The target is a GIY-YIG nuclease family protein.

Target sequence: MKSTAQDTNINPSKYHFVYILQCRDGSFYTGYAVNIEHRLREHQRGRGSKYVRSRLPVKLVYYEVYTSKESAMSREAEIKKMPRKKKEELIKNSGVRSQNSE

Starting minibinder sequence: SETLKERIKRKFLKMLHDELKPFLEEIAAAEASGEISPDDSEALDKDYDRFMEKMAKKYEKLVAEEAAKQ

In silico complex, binder last:
């Protein structure tokens, strides 16, 4: 007997998000979550990281979705190492439908 | 070279990404207007679960549609 849809079933707890918050002071915070809505609420309530807690309020400005925790955590580490200009490029490209063309 | 399974995953992850943004913006707007409290974790978790259930139904439809193309 062959499985037909077992690899295609959705389980909400199997999605992994890597995200960037913009803090009150303009700095960026990179994080990881399974339930990104819940994690955002934790941050806003001052129950997240110490870095974010001292820089409230924060705004979600970027995220990526993965089906693998390993891939998401690897990407989180990569984004954390990016200089600010690269993070700004990620944010701009995700939120803009078109770029200026010459 | 992209398998059927890879194509379905790619399309679904893009769909999930695009649908999640307006969902989160709606919550933020409701919080800003005072319609909901960020402290109401149980209700907000249920809203997120309902959103993910809707996405699961869209995934099933996507699977059927892509499989029919084979």
């Amino acid at each position: 007997m062959k499985s037909t849809a077992q690899d295609t079933n959705i389980n909400p707890s199997k999605y992994h998000f890597v995200y960037i918050l913009q803090c009150r002071d303009g700095s960026f915070y990179t994080g990881y979550a399974v339930n990104i809505e819940h994690r955002l609420r934790e941050h806003q309530r001052g129950r997240g990281s110490k870095y974010v807690r001292s820089r409230l309020p924060v705004k979600l400005v970027y995220y990526e979705v993965y089906t693998s925790k390993e891939s998401a955590m690897s990407r989180e580490a990569e984004i954390k190492k990016m200089p600010r200009k690269k993070k700004e490029e990620l944010i701009k490209n995700s939120g803009v439908r078109s770029q200026n063309s010459e | 070279s992209e398998t059927l399974k890879e194509r379905i995953k790619r399309k679904f992850l893009k769909m999930l990404h695009d649908e999640l943004k307006p969902f989160l913006e709606e919550i933020a707007a409701a919080e800003a207007s005072g319609e909901i409290s960020p402290d109401d974790s149980e209700a907000l978790d249920k809203d997120y679960d309902r959103f993910m259930e809707k996405m699961a139904k869209k995934y099933e439809k996507l699977v059927a549609e892509e499989a029919a193309k084979q």

The structures and outcomes that follow are all computed, and none has been confirmed by experiment.

Suppose we introduce Tyr48Asn/Tyr59Met/Val63Ser into the binder's second helix. Tyr48 lies against target Asn35 and Glu37, Tyr59 meets target Ile10 and hydrogen-bonds to the Thr8 backbone, and Val63 has no steady partner. What happens to binding? It is predicted to fall sharply, and the mutant cannot be placed reliably on the target. Losing both aromatic rings is a plausible cause.

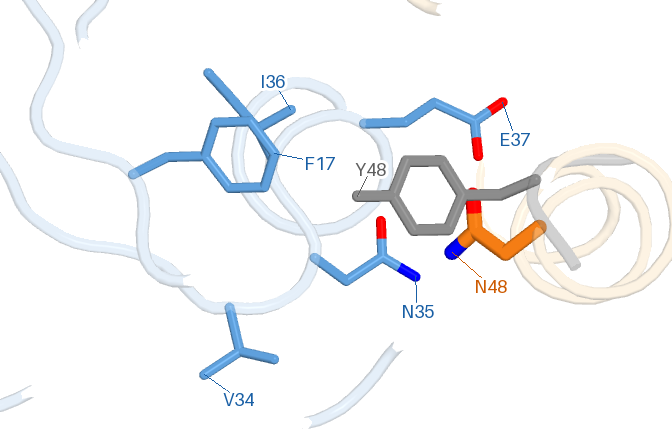
Tyr48Asn is shown on the earlier pose, old side chain gray and new orange, with target residues including Asn35 and Glu37 in blue. The close-ups each come from a single predicted structure, whose polar contacts are dashed; the text goes by what most predictions agree on, which may be fewer bonds.

Binder Leu20, in the first helix, rests on target Phe17 and Tyr63. In the second, Leu44 leans on target Arg41, while Lys54 makes no lasting contact. Does Leu20Met/Leu44Pro/Lys54Glu make a weaker binder? Yes, a far weaker one in the prediction, with no dependable binding arrangement. Proline lacks the backbone amide hydrogen a helix needs, making it a natural suspect among the three.

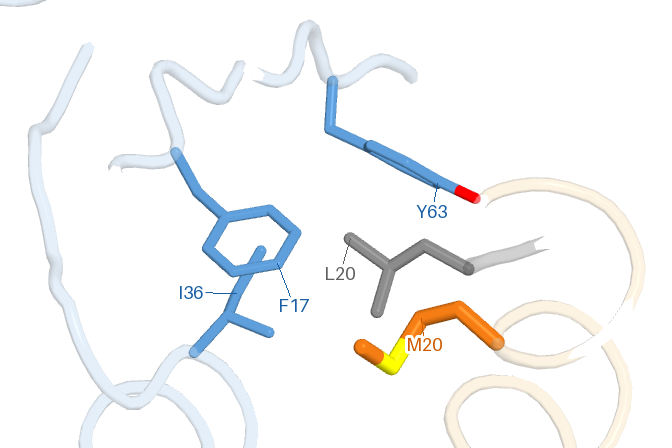
Leu20Met is shown with target Phe17, Ile36 and Tyr63.

How does Leu20Ala/Leu24Asp/Tyr59Phe compare with the incumbent, still the starting design, where Leu20 touches target Phe17 and Tyr63, Leu24 target Glu37, and Tyr59 target Thr8 and Ile10? It probably underperforms by a wide margin, and its position is uncertain. Alanine would remove hydrophobic bulk, while aspartate would bring a negative charge toward the target's Glu37.

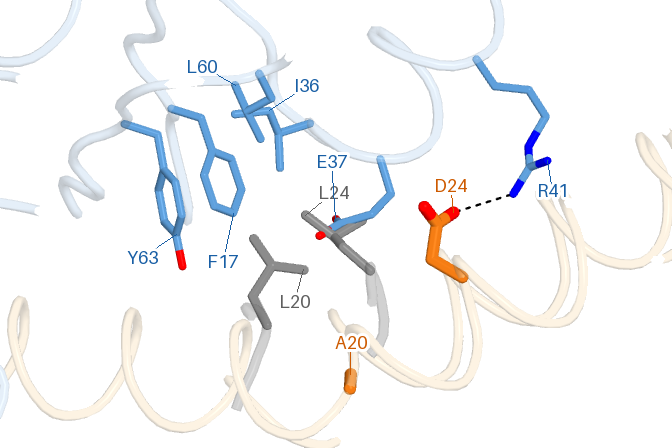
Leu24Asp and Leu20Ala appear with target residues including Phe17, Glu37 and Tyr63.

Along the binder's first helix, Lys9 hydrogen-bonds to target Thr67, Phe12 covers target Ile10 and Tyr15, and Leu24 meets target Glu37. Could Lys9Ser/Phe12Ile/Leu24Tyr boost binding? No, it is predicted to reduce binding greatly, and no convincing complex forms. Two shorter side chains may miss their partners, and the tyrosine may crowd its site.

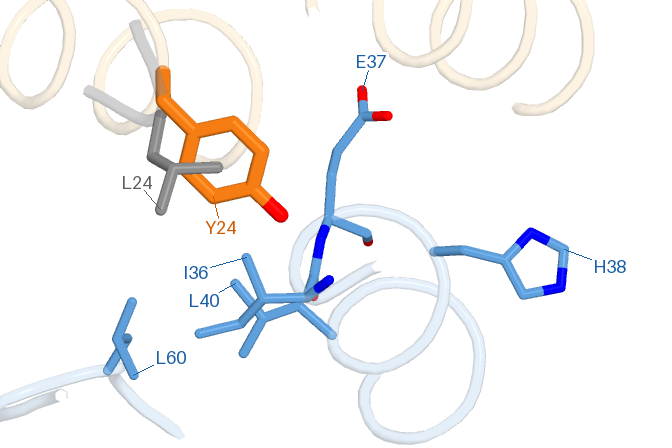
Leu24Tyr is laid onto the earlier pose near target Ile36, Glu37 and Leu40.

Binder Phe12 touches target Ile10 and Tyr15, His17 lies on target Tyr63 with a backbone hydrogen bond, and Ala56 has no regular partner. Is binding diminished in the Phe12Trp/His17Trp/Ala56Trp mutant? Yes, computed binding is diminished. Trp17 adds target Leu60, Val61 and Val96, and Trp56 reaches target Pro12 and Tyr15, but Trp12 only grazes target Val65. The binder shifts and leaves target Thr67, suggesting that the large rings disturb more than they add.

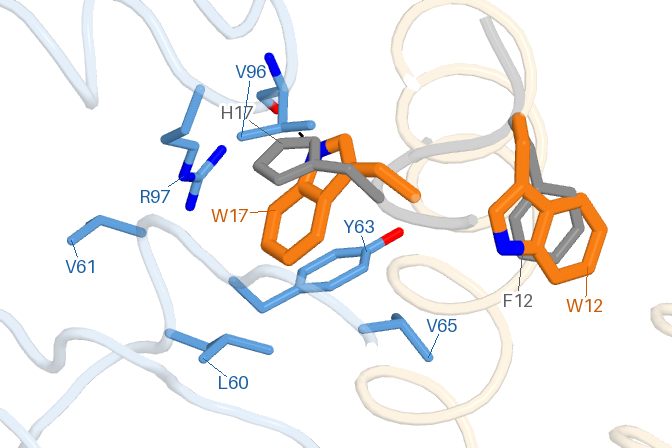
His17Trp and Phe12Trp appear in the new pose with target Leu60, Val61, Tyr63, Val65 and Val96.

Binder His17 sits on target Tyr63. At the start of the second helix, Pro38 brushes target Arg41 and Arg45, and Asp39 forms a salt bridge with the latter. So if we introduce His17Phe/Pro38Asp/Asp39Tyr, does binding go down? Yes, it is expected to drop steeply, with no clear docking position. Perhaps the new aspartate cannot replace the lost salt bridge.

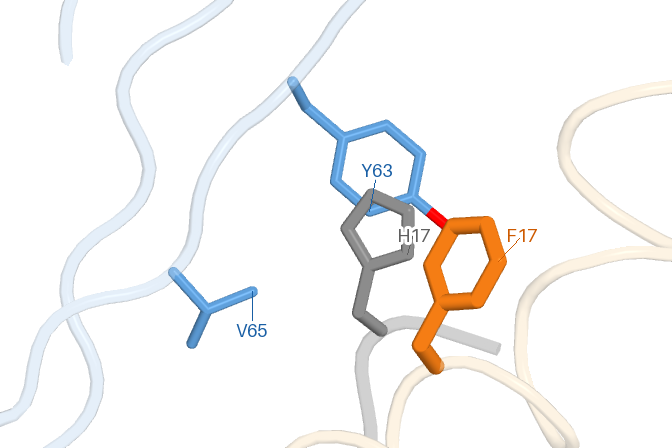
His17Phe is laid onto the earlier pose beside target Tyr63 and Val65.

Now take Lys9Glu/Asp18Leu/Ser41Asp. Binder Lys9 hydrogen-bonds to target Thr67, Asp18 has no steady contact, and Ser41 only skims target Arg41 and Arg45. What happens to binding? Predicted binding increases, and this mutant becomes the incumbent. Asp41 forms salt bridges with both arginines, while neither Glu9 nor Leu18 holds a partner. The binder shifts, bringing Leu16 onto target Val65 and His17 onto target Val96. Charge pairing is the likeliest benefit, though the substitutions are not tested separately.

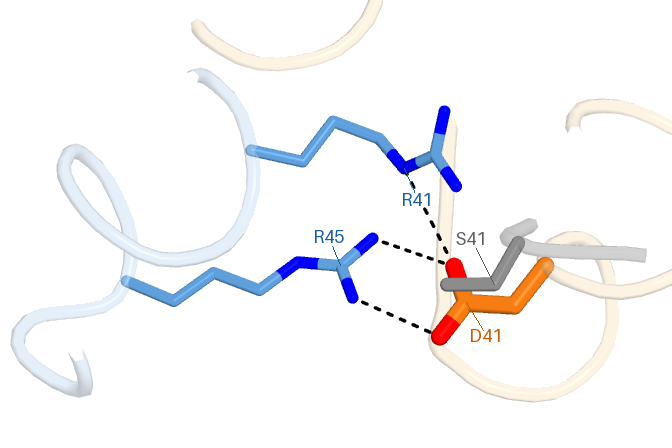
Ser41Asp is shown with target Arg41 and Arg45.

In this incumbent, binder Glu31 pairs with target Arg45, Asp41 pairs with target Arg41 and Arg45, and Ala67 is unengaged. Does Glu31Ala/Asp41Phe/Ala67Leu weaken the binder? Yes, modelled binding is much weaker, and no trustworthy pose emerges. Removing both carboxylates probably deprives the arginine patch of charges that hold it.

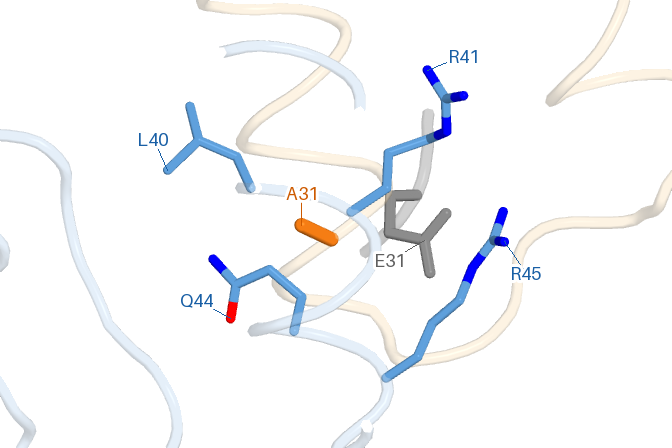
Glu31Ala is laid onto the earlier pose near target Arg41, Gln44 and Arg45.

How does Leu16Phe/Glu31Ala/Asp41Phe fare, replacing those same salt-bridging acids along with binder Leu16, which touches target Val65? It is predicted to fall far short of the incumbent, again without a reliable placement. The shared pair of substitutions points toward lost charge pairing, but cannot tell us which acid matters more.

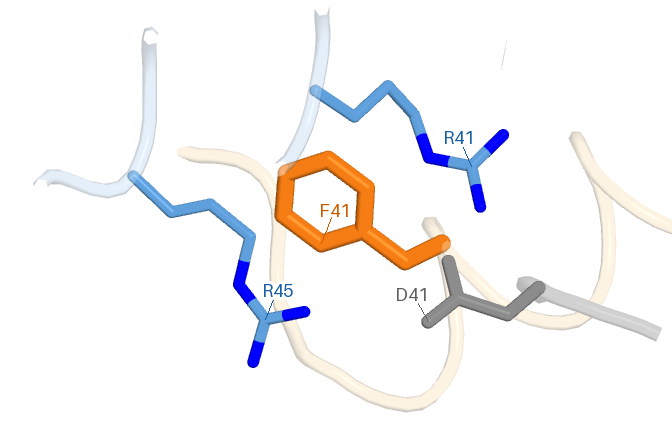
Asp41Phe is shown with target Arg41 and Arg45.

On the binder's second helix, Leu44 lies along target Arg41, while Met55 and Tyr59 just reach target Tyr15. Could Leu44Glu/Met55Phe/Tyr59Val strengthen binding? No, a large loss is predicted, and the complex is too uncertain to show why. An acid beside arginine sounds attractive, but arginine also has a hydrocarbon stem, which leucine may suit better.

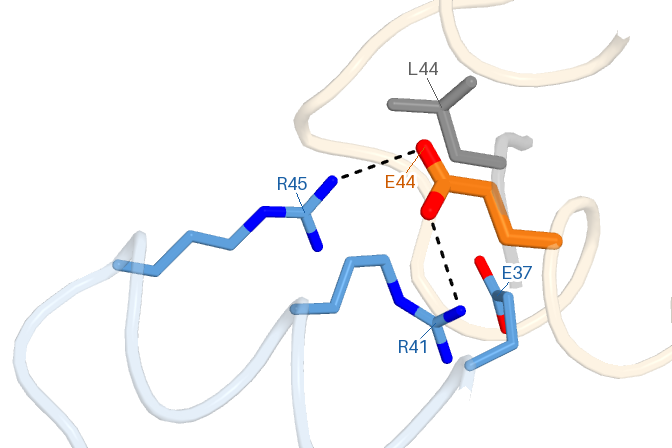
Leu44Glu appears with target Glu37, Arg41 and Arg45.

Binder His17 hydrogen-bonds to target Tyr63 and touches Val96, Ile27 meets target Glu37 and Arg41, and Ala56 rests on target Tyr15. Is binding diminished by His17Arg/Ile27Lys/Ala56Glu? No, it is greatly enhanced in the prediction, and all three substitutions carry forward. Glu56 forms a salt bridge with target Lys14 and a hydrogen bond with Tyr15. Arg17 lies on target Tyr63 with a backbone hydrogen bond, Lys27 rests against target Glu37, and a shift lets binder Glu9 hydrogen-bond to target Thr67. Better polar matching across both helices probably contributes.

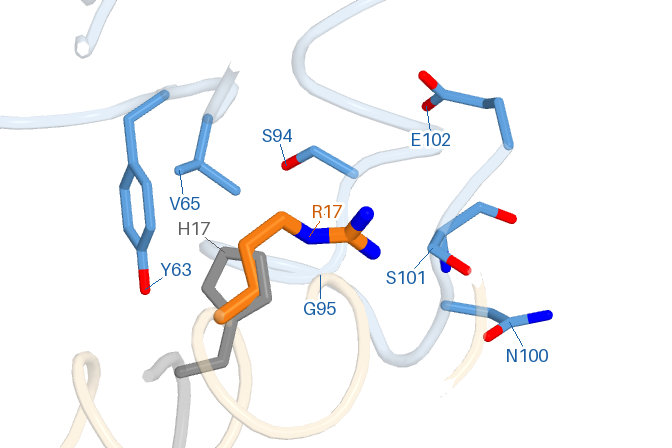
His17Arg is shown with target residues including Tyr63, Val65 and Ser101.

Binder Leu20 covers target Phe17 and Tyr63, Leu44 meets target Arg41, and Glu56 holds target Lys14 and Tyr15. If we introduce Leu20Glu/Leu44Gln/Glu56Trp, does binding go down? Yes, predicted binding drops. In a shifted pose, Glu20 hydrogen-bonds to target Tyr63 and pairs with Arg97, Gln44 stays on target Arg41, and Trp56 spreads across target Pro12 through Tyr15. These contacts apparently do not repay the lost packing on target Phe17 and salt bridge to target Lys14.

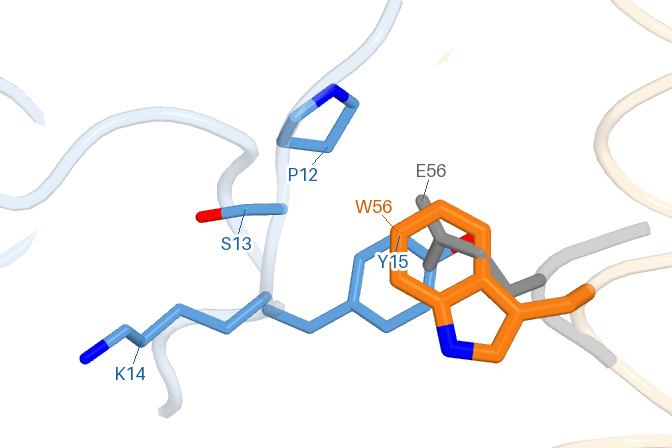
Glu56Trp appears in the new pose with target Pro12, Ser13, Lys14 and Tyr15.

Consider Glu9Lys/Lys21Arg/Leu44Tyr. Binder Glu9 hydrogen-bonds to target Thr67, Lys21 touches target Val96 and makes a backbone hydrogen bond with Tyr63, and Leu44 leans on target Arg41. What becomes of binding? It is computed to decrease. Lys9 and Arg21 preserve those hydrogen bonds, and Tyr44 adds target Glu37. However, Arg21 leaves target Val96, and the shifted binder loses packing between Lys27 and target Glu37 and between Glu31 and target Arg45. The added bulk may unsettle the fit.

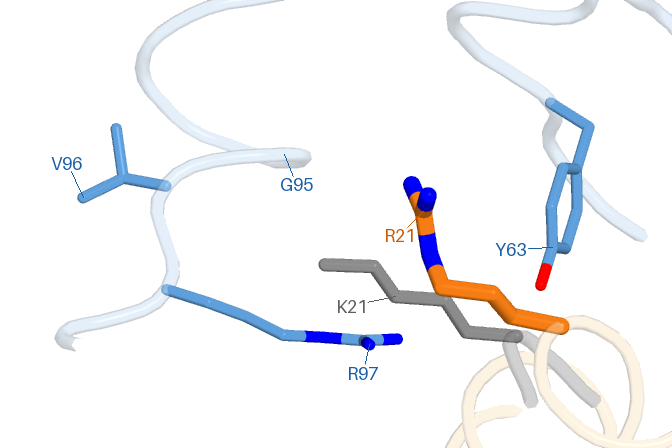
Lys21Arg is shown with target Tyr63, Gly95, Val96 and Arg97.

Binder Glu9 engages target Thr67, Leu20 sits on target Phe17 and Tyr63, and Tyr48 lies over target Asn35 and Glu37 while hydrogen-bonding to the Val34 backbone. Does Glu9Gln/Leu20Tyr/Tyr48Gly give a weaker binder? Yes, far weaker by prediction, with no settled orientation. Glycine removes a ring and tends to loosen helices, and tyrosine may be too large for the leucine's place.

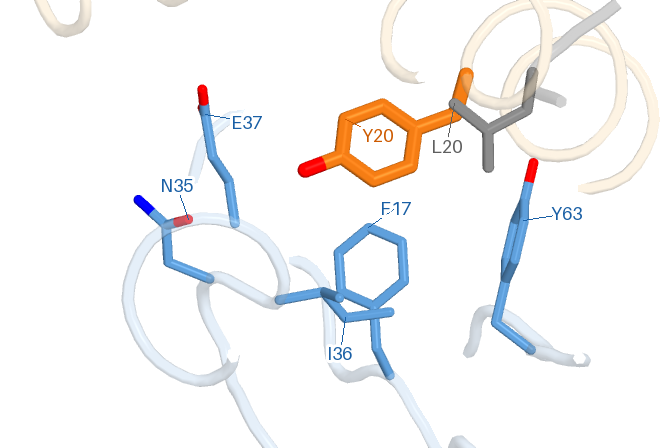
Leu20Tyr appears with target residues including Phe17, Ile36 and Tyr63.

Ile36 in the binder's loop grazes target Arg45, nearby Pro38 grazes target Arg45 and Arg47, and Tyr59 now lacks a steady partner. How does Ile36Val/Pro38Ala/Tyr59Lys measure up? It probably outperforms the incumbent, and takes its place. Val36 and Ala38 only brush target Arg45, as Lys59 does target Tyr15, so their own contacts explain little. Binder Ser37 gains a backbone hydrogen bond with target Arg45, and Glu56 settles against target Tyr15, suggesting an indirect benefit.

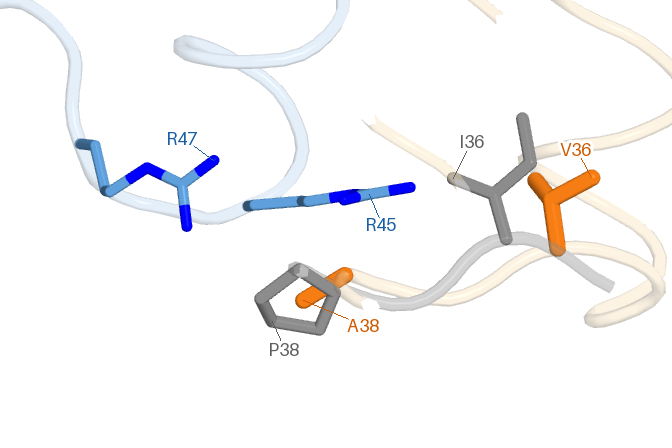
Pro38Ala and Ile36Val are shown with target Arg45 and Arg47.

In the binder's first helix, Arg17 holds target Tyr63, Leu18 skims target Ser98, and Leu24 nestles against target Ile36 and Glu37. Could Arg17Gln/Leu18Ser/Leu24Glu boost binding? No, binding is expected to suffer badly, and the binder finds no reliable position. As with aspartate earlier, an acid at position 24 may lose hydrophobic contact and repel the target's Glu37.

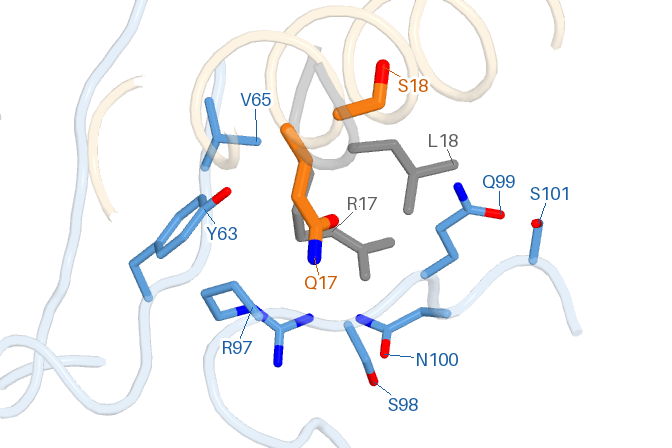
Arg17Gln and Leu18Ser are laid onto the earlier pose near target Tyr63, Val65 and Ser98.

Binder Leu18 hardly reaches target Ser98, Leu44 rests on target Arg41, and Glu56 bonds with target Lys14 and Tyr15. Is binding diminished in Leu18Pro/Leu44Phe/Glu56Ile? Yes, the predicted loss is large. Phe44 keeps target Arg41, but Ile56 merely touches target Tyr15, with both polar bonds gone. The binder shifts and Glu9 leaves target Thr67. Pro18 has no steady partner, yet may do harm by distorting the first helix.

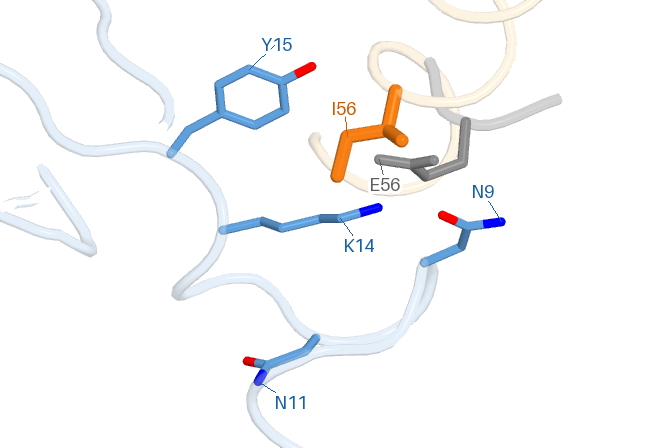
Glu56Ile is shown with target Asn9, Asn11, Lys14 and Tyr15.

Binder Phe12 lies on target Tyr15, Val36 brushes target Arg45, and Asp41 now pairs with target Arg41, Arg45 and Arg47. So with Phe12Tyr/Val36Met/Asp41Leu, does binding go down? Yes, modelled binding drops. Tyr12 adds a hydrogen bond to target Tyr15, but Met36 holds nothing and Leu41 only leans on target Arg41. Binder Glu31 also loses its packing against target Gln44 and Arg45. The missing salt bridges probably outweigh the new bond.

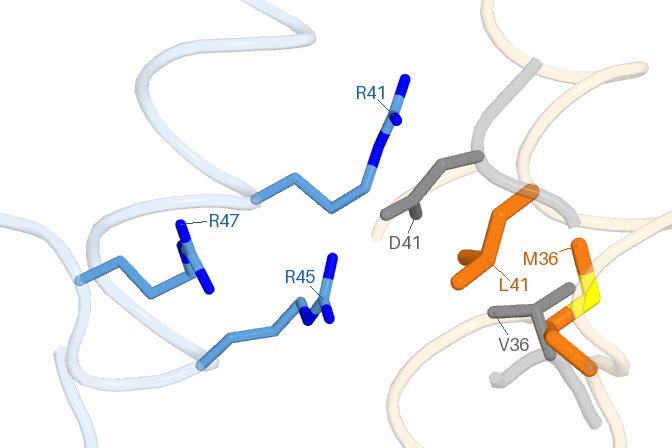
Asp41Leu and Val36Met appear with target Arg41, Arg45 and Arg47.

Suppose we introduce Leu13Lys/Met52Glu/Glu56Lys. All three original binder residues touch target Tyr15; Leu13 also meets target Val65 and Thr67, and Glu56 pairs with target Lys14. What happens to binding? It is predicted to decrease greatly, leaving no credible complex. Charges likely fit poorly where two hydrophobic side chains sat, and Lys56 may repel the target's Lys14.

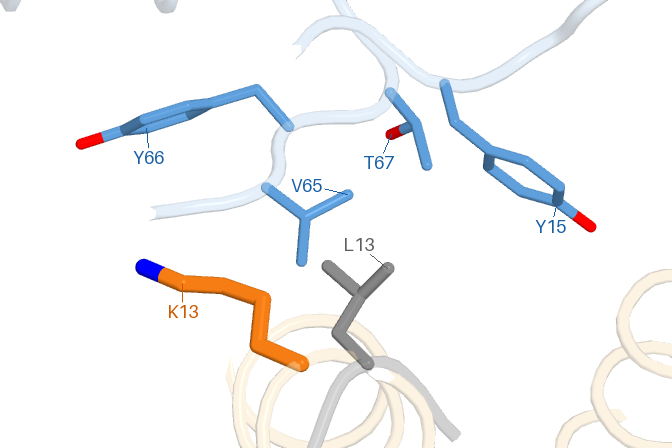
Leu13Lys is shown with target Tyr15, Val65, Tyr66 and Thr67.

The best design overall combines Lys9Glu/Asp18Leu/Ser41Asp, His17Arg/Ile27Lys/Ala56Glu and Ile36Val/Pro38Ala/Tyr59Lys. It is predicted to be far better than the start, with a confidently modelled interface.

Final sequence: SETLKERIERKFLKMLRLELKPFLEEKAAAEASGEVSADDDEALDKDYDRFMEKMEKKKEKLVAEEAAKQ

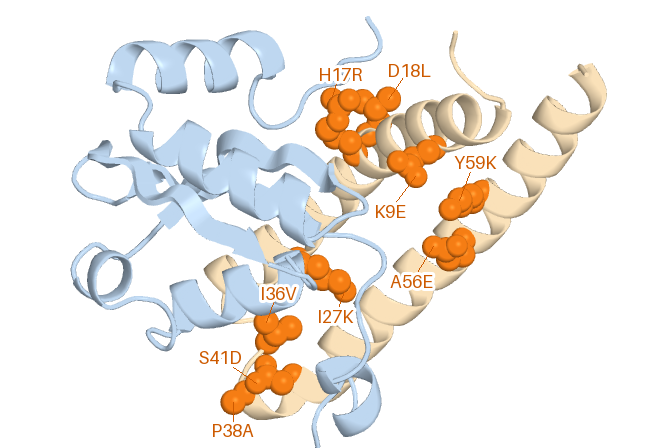
The final complex shows the target in pale blue and the binder in pale orange, with side chains that differ from the start as orange spheres.

What, then, does this target want from a binder? The predictions favor acids facing its basic patches: binder Asp41 against target Arg41, Arg45 and Arg47, supported by binder Glu31 and Asp45, and binder Glu56 against target Lys14 and Tyr15. Between these, they favor hydrophobic side chains, with binder Phe12, Leu13, Leu16 and Met52 around target Tyr15, Leu20 on target Phe17 and Tyr63, Leu24 on target Ile36, and Leu44 along target Arg41. Long basic side chains suit binder positions 17 and 21 beside target Tyr63, while binder Lys27 and the aromatic Tyr48 lie against target Glu37.

The predictions disfavor mutants that remove the acids at binder positions 31, 41 or 56, put charges into the hydrophobic sites, enlarge the interface leucines into aromatics, strip the ring from position 48, or place proline within a helix. Because the substitutions always come in groups, each single-position preference remains an inference.